The target was the ascorbate-specific phosphotransferase enzyme IIB component.

Target sequence: MLKVIAACGSGMGSSQIIKMKIGKVFKKLGIDVTIQHNSVGEAKSQASSFDVVFCSEVLKSNFKRAEESGTIIIGLKNILSEQEMEEKVIEQIVNKK

Starting nanobody, numbered sequentially along the chain: QLQLVETGGGLVKPGGSLRLSCVVSGFVVRASGMAWVRQAPGKELEWVSSIMAIRDLIYYEDSVKGRFTISTDNAKNTLYLQMSSLKPEDTAVYYCARASSNDLTTVGSMAHWGQGTQVTVSS

Backbone model:
């Protein structure tokens, strides 16, 4: 079961919607996950203990240390886009060697 | 519909080699704990090897270390067991299984199973 964390900026009132969309994408692809949602600062401090971080694409640099330790960082141009989520999960998780 | 299909079993002489394949549909092998489990005639299920590729985790039962290699081909969604230096004691039905938890090495933690492939090691 993969540990997933969604990191979004302060004041994202749709955090449950983002968590639900990520869960839906993983379920469609046949991947068992647990999903936690946190601010960028909280996610940064925990990221290395997670398998996958979702964040806004412009915020990926906050997770460089976790990426170097093996965490997969998925940056989204549109953090509400299930289509973009699915495309990047396929590219970075399903098809990655 | 989840499906695991083992192939590659057969009859081989002691010291020989076989590669078992497990083709998976309905879930992603790279992101799953995957295992090989075997059952010799009249014996209990014995865990053989496990992999969780996304975490770079690989485990072997002591009697197969150095002889068996577990691997995945993530593009084909396929699990492999390369068996070499085979012994008569390796004779069994070999099952591909998906772990239902983070306990990758206990038979009781396996949730989804293939139908098995027979490996016979005999002179």
């Amino acid at each position: 079961m993969l540990k997933v964390i969604a990191a979004c900026g302060s004041g994202m009132g749709s955090s449950q919607i983002i968590k639900m969309k990520i869960g839906k994408v993983f379920k469609k692809l046949g991947i068992d996950v647990t999903i936690q949602h946190n601010s960028v600062g909280e996610a940064k401090s925990q990221a290395s203990s997670f398998d996958v971080v979702f964040c806004s694409e412009v915020l990926k640099s906050n997770f460089k240390r976790a990426e170097e330790s093996g965490t997969i960082i998925i940056g989204l141009k549109n953090i509400l886009s299930e289509q973009e989520m699915e495309e990047k999960v396929i590219e970075q998780i399903v098809n990655k060697k | 519909q989840l499906q695991l299909v083992e192939t590659g079993g057969g009859l081989v002489k002691p010291g020989g080699s076989l590669r078992l394949s497990c083709v998976v549909s309905g879930f992603v092998v790279r992101a799953s704990g995957m295992a090989w489990v075997r059952q010799a005639p009249g014996k209990e299920l014995e865990w053989v090897s496990s992999i969780m590729a996304i975490r770079d985790l690989i485990y072997y039962e002591d009697s197969v270390k150095g002889r068996f290699t577990i691997s995945t081909d993530n593009a084909k969604n396929t699990l492999y067991l390369q068996m070499s230096s085979l012994k008569p004691e390796d004779t069994a039905v070999y099952y591909c299984a998906r772990a239902s938890s983070n306990d990758l090495t206990t038979v009781g933690s396996m949730a989804h199973w293939g139908q098995g492939t027979q490996v016979t090691v005999s002179s």

Every structure and outcome here reflects how a prediction model saw the interface, and none was measured in a lab.

The first design made the mutation I54W in the binder's CDR2, and predicted affinity was much lower than for its parent, the starting nanobody. Ile54 had rested against the target's Leu2 and Ile72, whereas the tryptophan variant could not be placed with confidence. A compact aliphatic side chain suits such neighbours, and the indole ring was probably too large.

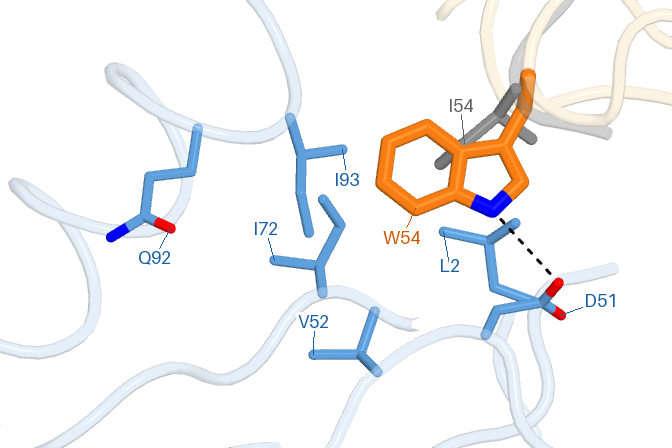
I54W, with the old side chain in gray, the new one in orange, and target residues including Leu2, Ile72 and Ile93 in blue. Throughout, dashed lines are the polar contacts of just the one model drawn; a bond that most other predictions lack is treated as absent in the text.

The next design combined G26H and R30F in CDR1. The predicted effect was negative. In the parent, Gly26 only grazed target Gly30, while Arg30 hydrogen-bonded to the backbone of target Ile93 and lay against Lys96. No reliable pose emerged for the variant. Phenylalanine's side chain cannot donate that hydrogen bond, which may have mattered, although the histidine could share the blame.

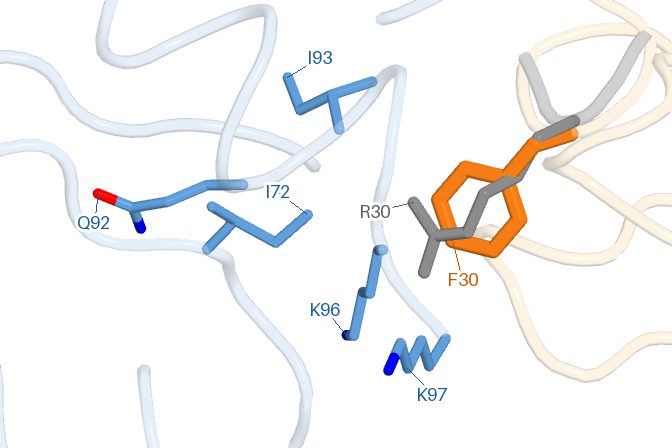
R30F, with target residues including Gln92, Ile93 and Lys96.

With R30L, A31N and I54W together, predicted affinity was far lower. Leucine removed the polar end of Arg30, and asparagine put an amide where the binder's small Ala31 had nestled against the target's hydrophobic Leu2 and Ile31. The resulting pose was uncertain. Since I54W had already been very costly alone, this design said little about the other mutations.

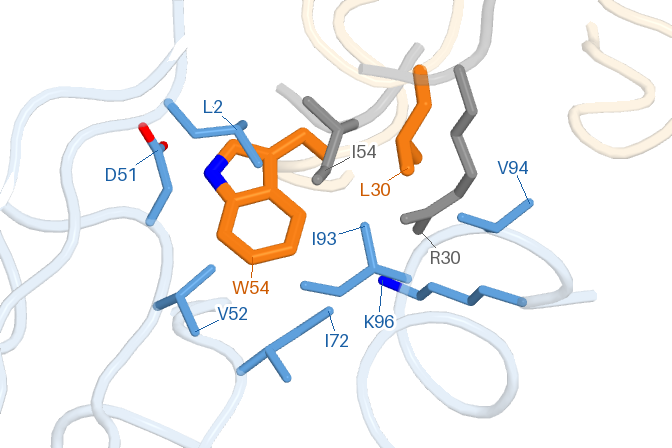
I54W and R30L, with target residues including Leu2, Ile72, Ile93 and Lys96.

R30W was then tried alone on the starting nanobody, with a strongly negative predicted effect. Arginine had offered both a flexible stalk to lie along target Lys96 and a hydrogen-bond donor for the Ile93 backbone. Tryptophan gave no dependable pose, perhaps because a rigid ring could not do both jobs.

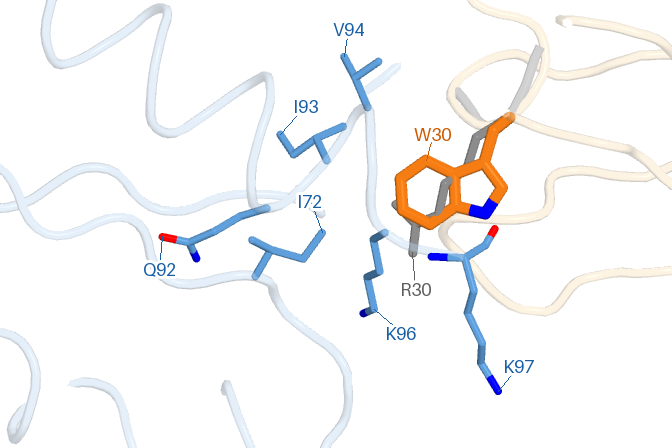
R30W beside the target's Gln92, Ile93, Val94 and Lys96.

Another design spread V28M, I54W and R98H across the three CDRs, and its predicted affinity was much lower. In the parent, Val28 touched target Ile31 and shared a backbone-to-backbone hydrogen bond with Gly30, while the binder's Arg98 formed a salt bridge with target Asp32. Histidine, being mostly neutral, would be a poor partner for aspartate. With I54W present and no trustworthy pose, however, the individual costs could not be separated.

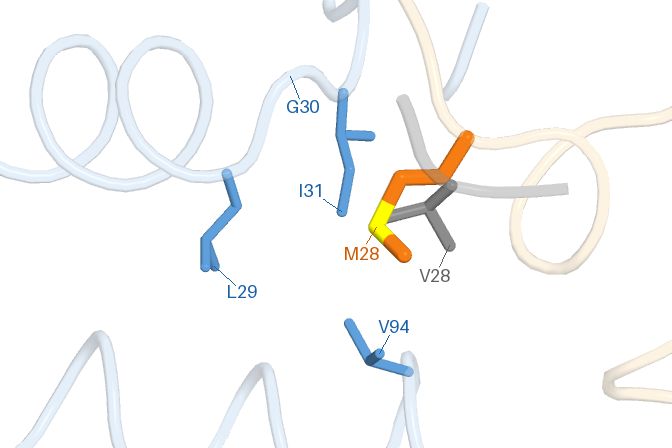
V28M near the target's Leu29, Gly30, Ile31 and Val94.

The CDR1 mutation F27M left predicted affinity about the same. Phe27 had leaned on target Gly30, and methionine only brushed it. Giving up that packing at no evident cost suggested that the aromatic ring contributed little. The starting nanobody remained the parent.

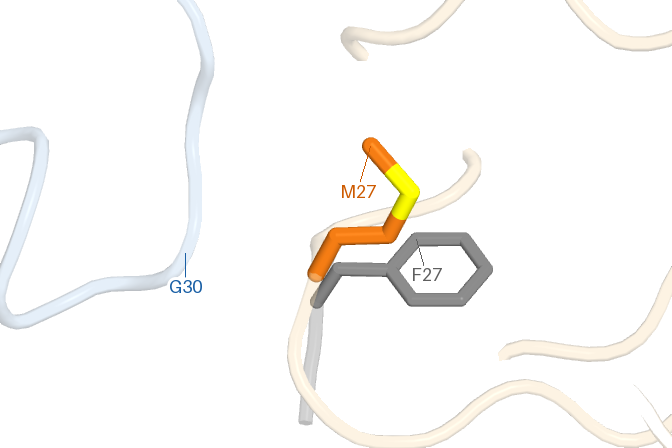
F27M next to target Gly30.

In CDR3 came R98K, and predicted affinity was higher. Arginine and lysine both formed a salt bridge with target Asp32, so the contacts alone did not explain the gain. Lysine's shorter reach and more compact charged group may simply have fitted the site better. This design became the parent.

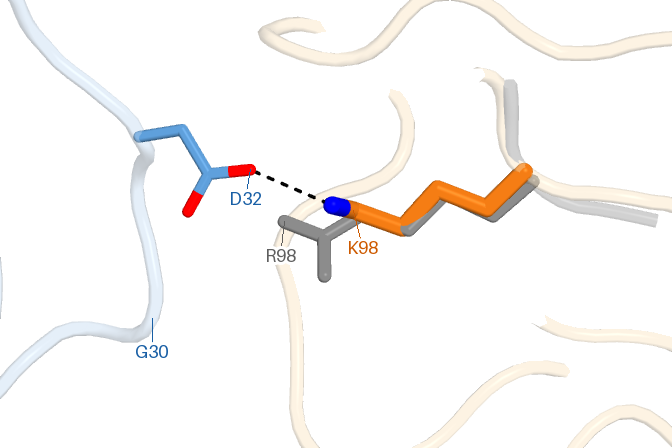
R98K with the target's Gly30 and Asp32.

On that background, R30N had a large negative predicted effect. The parent's Arg30 hydrogen-bonded to the target backbone at Ile93 and Lys96, and also rested on Lys96. Asparagine can donate hydrogen bonds too, yet the variant had no convincing pose. Taken with the earlier substitutions, this suggested that the position needed arginine's combination of reach, flexibility and a charged donor group.

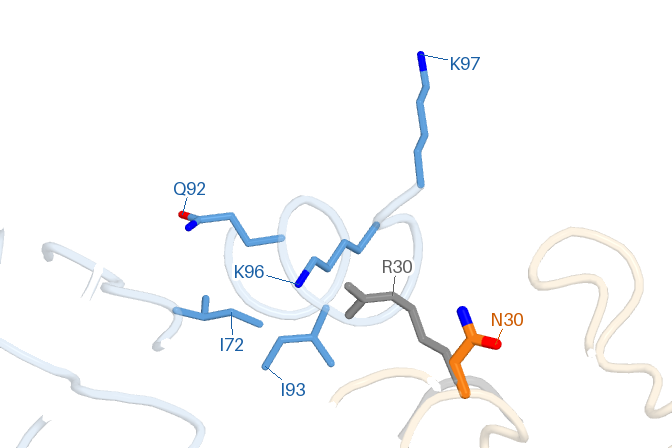
R30N, with target residues including Gln92, Ile93 and Lys96.

The CDR2 mutation M52R had a positive predicted effect. Met52 had only skimmed the target's Met1 and Leu2, but arginine hydrogen-bonded to the Met1 backbone and formed a salt bridge with Asp51. Meanwhile the binder's Arg55 released the Met1 backbone and bonded instead to the target backbone at Ser48 and Phe50. The gain plausibly came from both the new charge pair and this neighbour's rearrangement. M52R was carried forward.

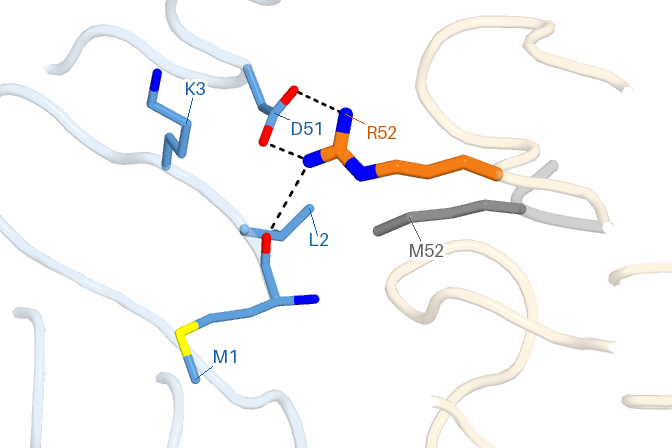
M52R among the target's Met1, Leu2, Lys3 and Asp51.

Next was S109T in CDR3, whose predicted effect was neutral. Neither serine nor threonine kept a consistent contact with the target, so the added methyl group apparently had nothing to engage. The parent stayed as it was.

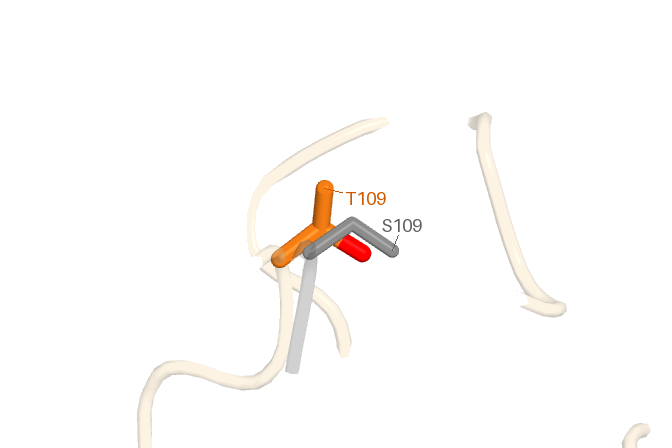
S109T, with no target residue close enough to be drawn.

With I54E, predicted affinity was far lower. Isoleucine had been seated against the target's Leu2 and Ile72, and the glutamate variant could not be positioned reliably. Burying a carboxylate on a hydrophobic patch, near the target's acidic Asp51, would probably be costly. Together with I54W, this pointed to a site sensitive to both size and polarity.

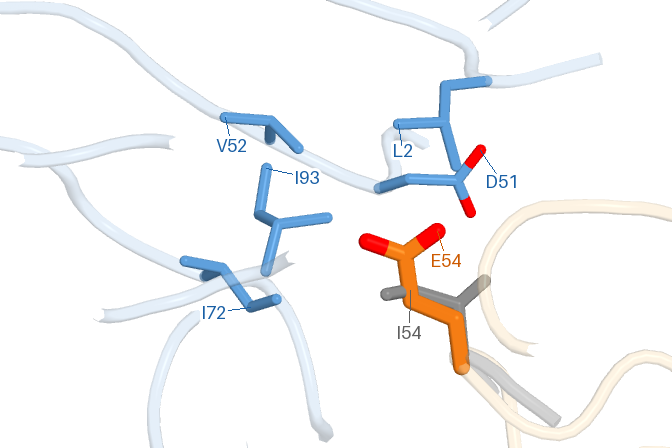
I54E laid onto the parent's pose, with target residues including Leu2, Asp51 and Ile72.

Pairing N102S with G108A in CDR3 gave lower predicted affinity. Asn102 had hydrogen-bonded to the backbone of target Met1, whereas the shorter serine held no lasting contact. Binder position 108 had no regular target partner before or after. The backbone bond between binder Val28 and target Gly30 also disappeared. Losing asparagine's reach was the simplest explanation, although G108A could have altered the loop.

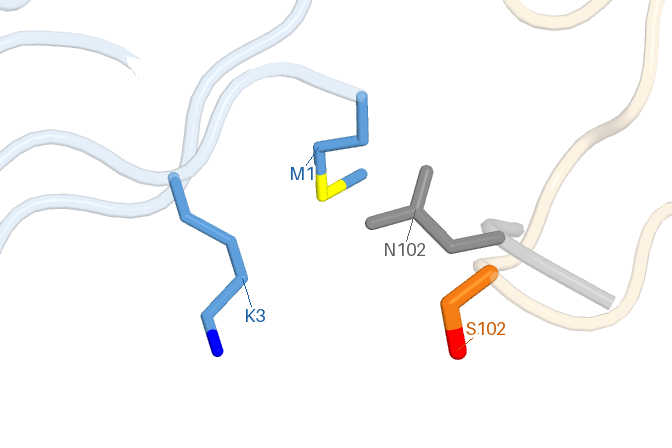
N102S near the target's Met1 and Lys3.

R52K and N102I followed as a pair, and the predicted effect was negative. Lys52 preserved arginine's bonds to the target's Met1 backbone and Asp51, but Ile102 lost the Met1 hydrogen bond and merely grazed target Lys3. Elsewhere, binder Ile54 gained contact with target Ile93 and binder Arg55 with target Gly70, while Val28 lost its backbone bond to target Gly30. Suspicion again fell on position 102, though neither mutation was tested alone.

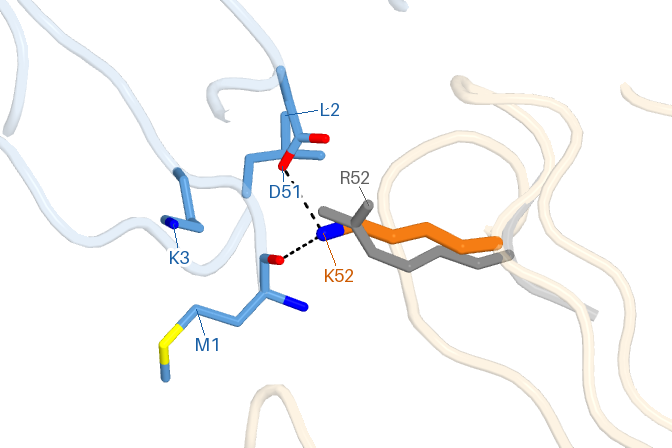
R52K with the target's Met1, Leu2, Lys3 and Asp51.

For L57E in CDR2 together with D103Y in CDR3, predicted affinity was higher. Neither position engaged the target consistently, before or after, so the contacts did not account for the result. An effect on loop shape or charge distribution was possible, but neither mutation could be singled out. Both passed into the new parent.

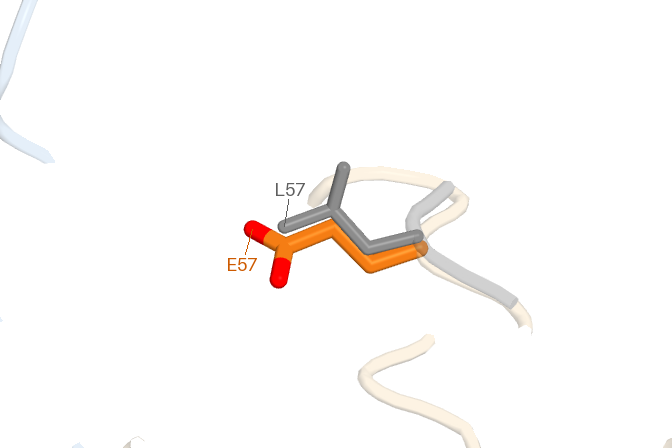
L57E, with no target residue near enough to show.

D56G, also in CDR2, left predicted affinity essentially unchanged. Asp56 had no persistent partner on the target, and glycine found none. Removing that negative charge seemed to matter little, and the mutation was not kept.

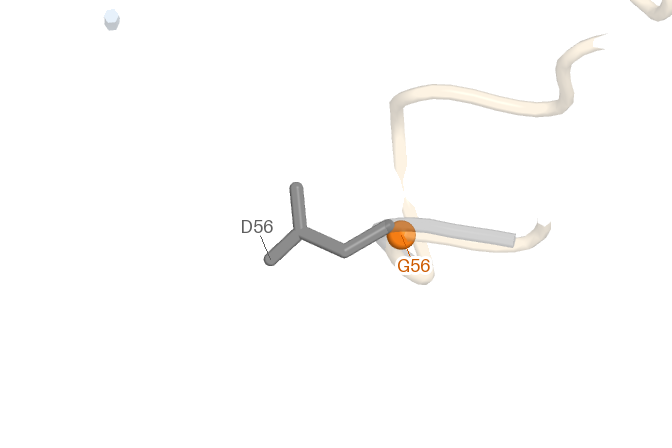
D56G, with no target residue within drawing range.

The mutation R52I had a strongly negative predicted effect. Isoleucine lost both the salt bridge to target Asp51 and the hydrogen bond to the Met1 backbone, with no stable contact in exchange. Binder Arg55 returned to target Met1, giving up Ser48 and Phe50, and binder Arg30 lost a bond to the backbone of target Gln92. This near reversal of M52R supported the idea that a long, positive side chain here helped organize the surrounding interface.

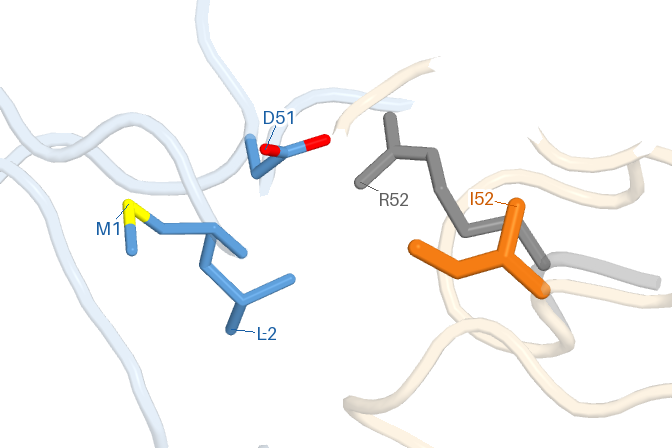
R52I beside the target's Met1, Leu2 and Asp51.

A design carrying F27S, G108S and S109T gave higher predicted affinity. Phe27 made only glancing contact with target Gly30 in this parent, whereas serine hydrogen-bonded to its backbone. Binder Val28 also gained packing against target Val94. Positions 108 and 109 still had no regular target contact, and S109T had been neutral on an earlier parent. F27S was therefore the likeliest contributor, though it was never isolated. All three mutations were kept.

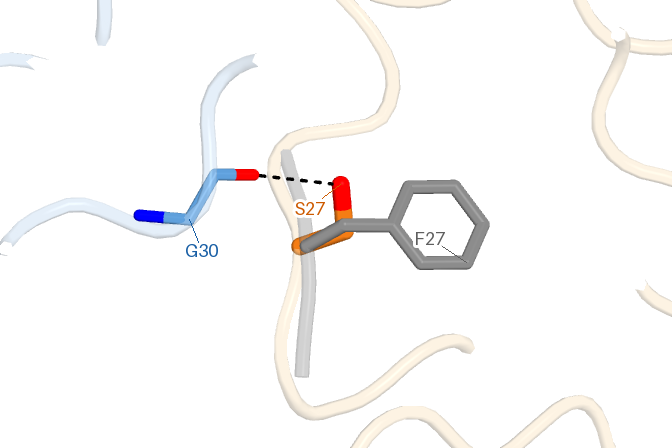
F27S next to target Gly30.

When G26E, V28I and K98M were made together, predicted affinity was much lower. In the parent, Gly26 brushed target Gly30, Val28 fitted against target Ile31 and Val94, and Lys98 paired with target Asp32. The variant yielded no credible pose. Methionine could not sustain the salt bridge, and the extra charge and bulk in CDR1 may have added to the cost. The parent was retained.

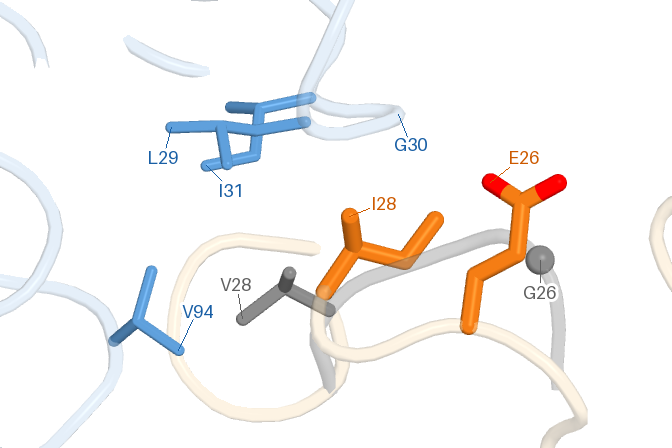
V28I and G26E laid onto the parent's pose, with the target's Leu29, Gly30, Ile31 and Val94.

The best design overall thus carried F27S, M52R, L57E, R98K, D103Y, G108S and S109T. Its predicted affinity was far higher than the starting nanobody's, and its interface was modelled with confidence.

Final sequence: QLQLVETGGGLVKPGGSLRLSCVVSGSVVRASGMAWVRQAPGKELEWVSSIRAIRDEIYYEDSVKGRFTISTDNAKNTLYLQMSSLKPEDTAVYYCAKASSNYLTTVSTMAHWGQGTQVTVSS

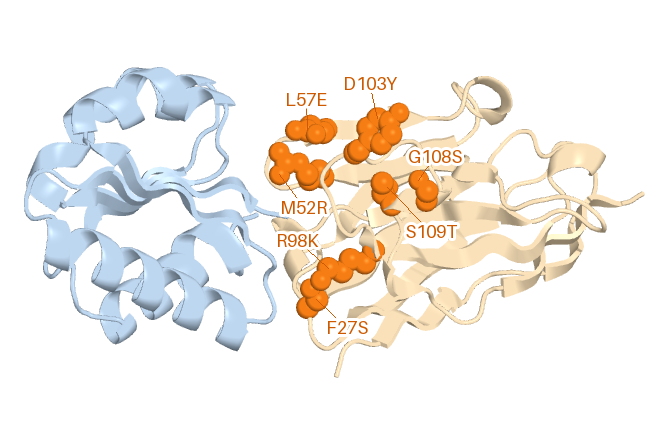
The whole final complex, with the target in pale blue, the binder in pale orange and the side chains that differ from the start as orange spheres.

So what did this target want from a binder? The predictions favored positive charges opposite its aspartates, with binder Lys98 facing Asp32 and binder Arg52 facing Asp51. They also favored modest hydrophobic side chains on its nonpolar patches: Ile54 against target Leu2 and Ile72 and, on less direct evidence, Ala31 against target Leu2 and Ile31, and Val28 against target Ile31 and Val94.

Much of the remaining interface consisted of hydrogen bonds to the target's backbone. In the final model, the binder's Ser27 reached Gly30, its Arg30 reached Gln92 and Ile93, and its Asn102 reached Met1. Its Arg55, never mutated, reached Ser48 and Phe50 and also bonded to target Thr71.

The predictions argued against a bulky or acidic residue at binder position 54, an aromatic or short replacement for Arg30, and a hydrophobic residue at 52. Designs that removed the positive charge at 98 or the amide at 102 also fared worse, though always alongside other mutations. Positions 56 and 109 tolerated the substitutions tried, while Glu57 and Tyr103 were favored as a pair for reasons the contacts did not reveal.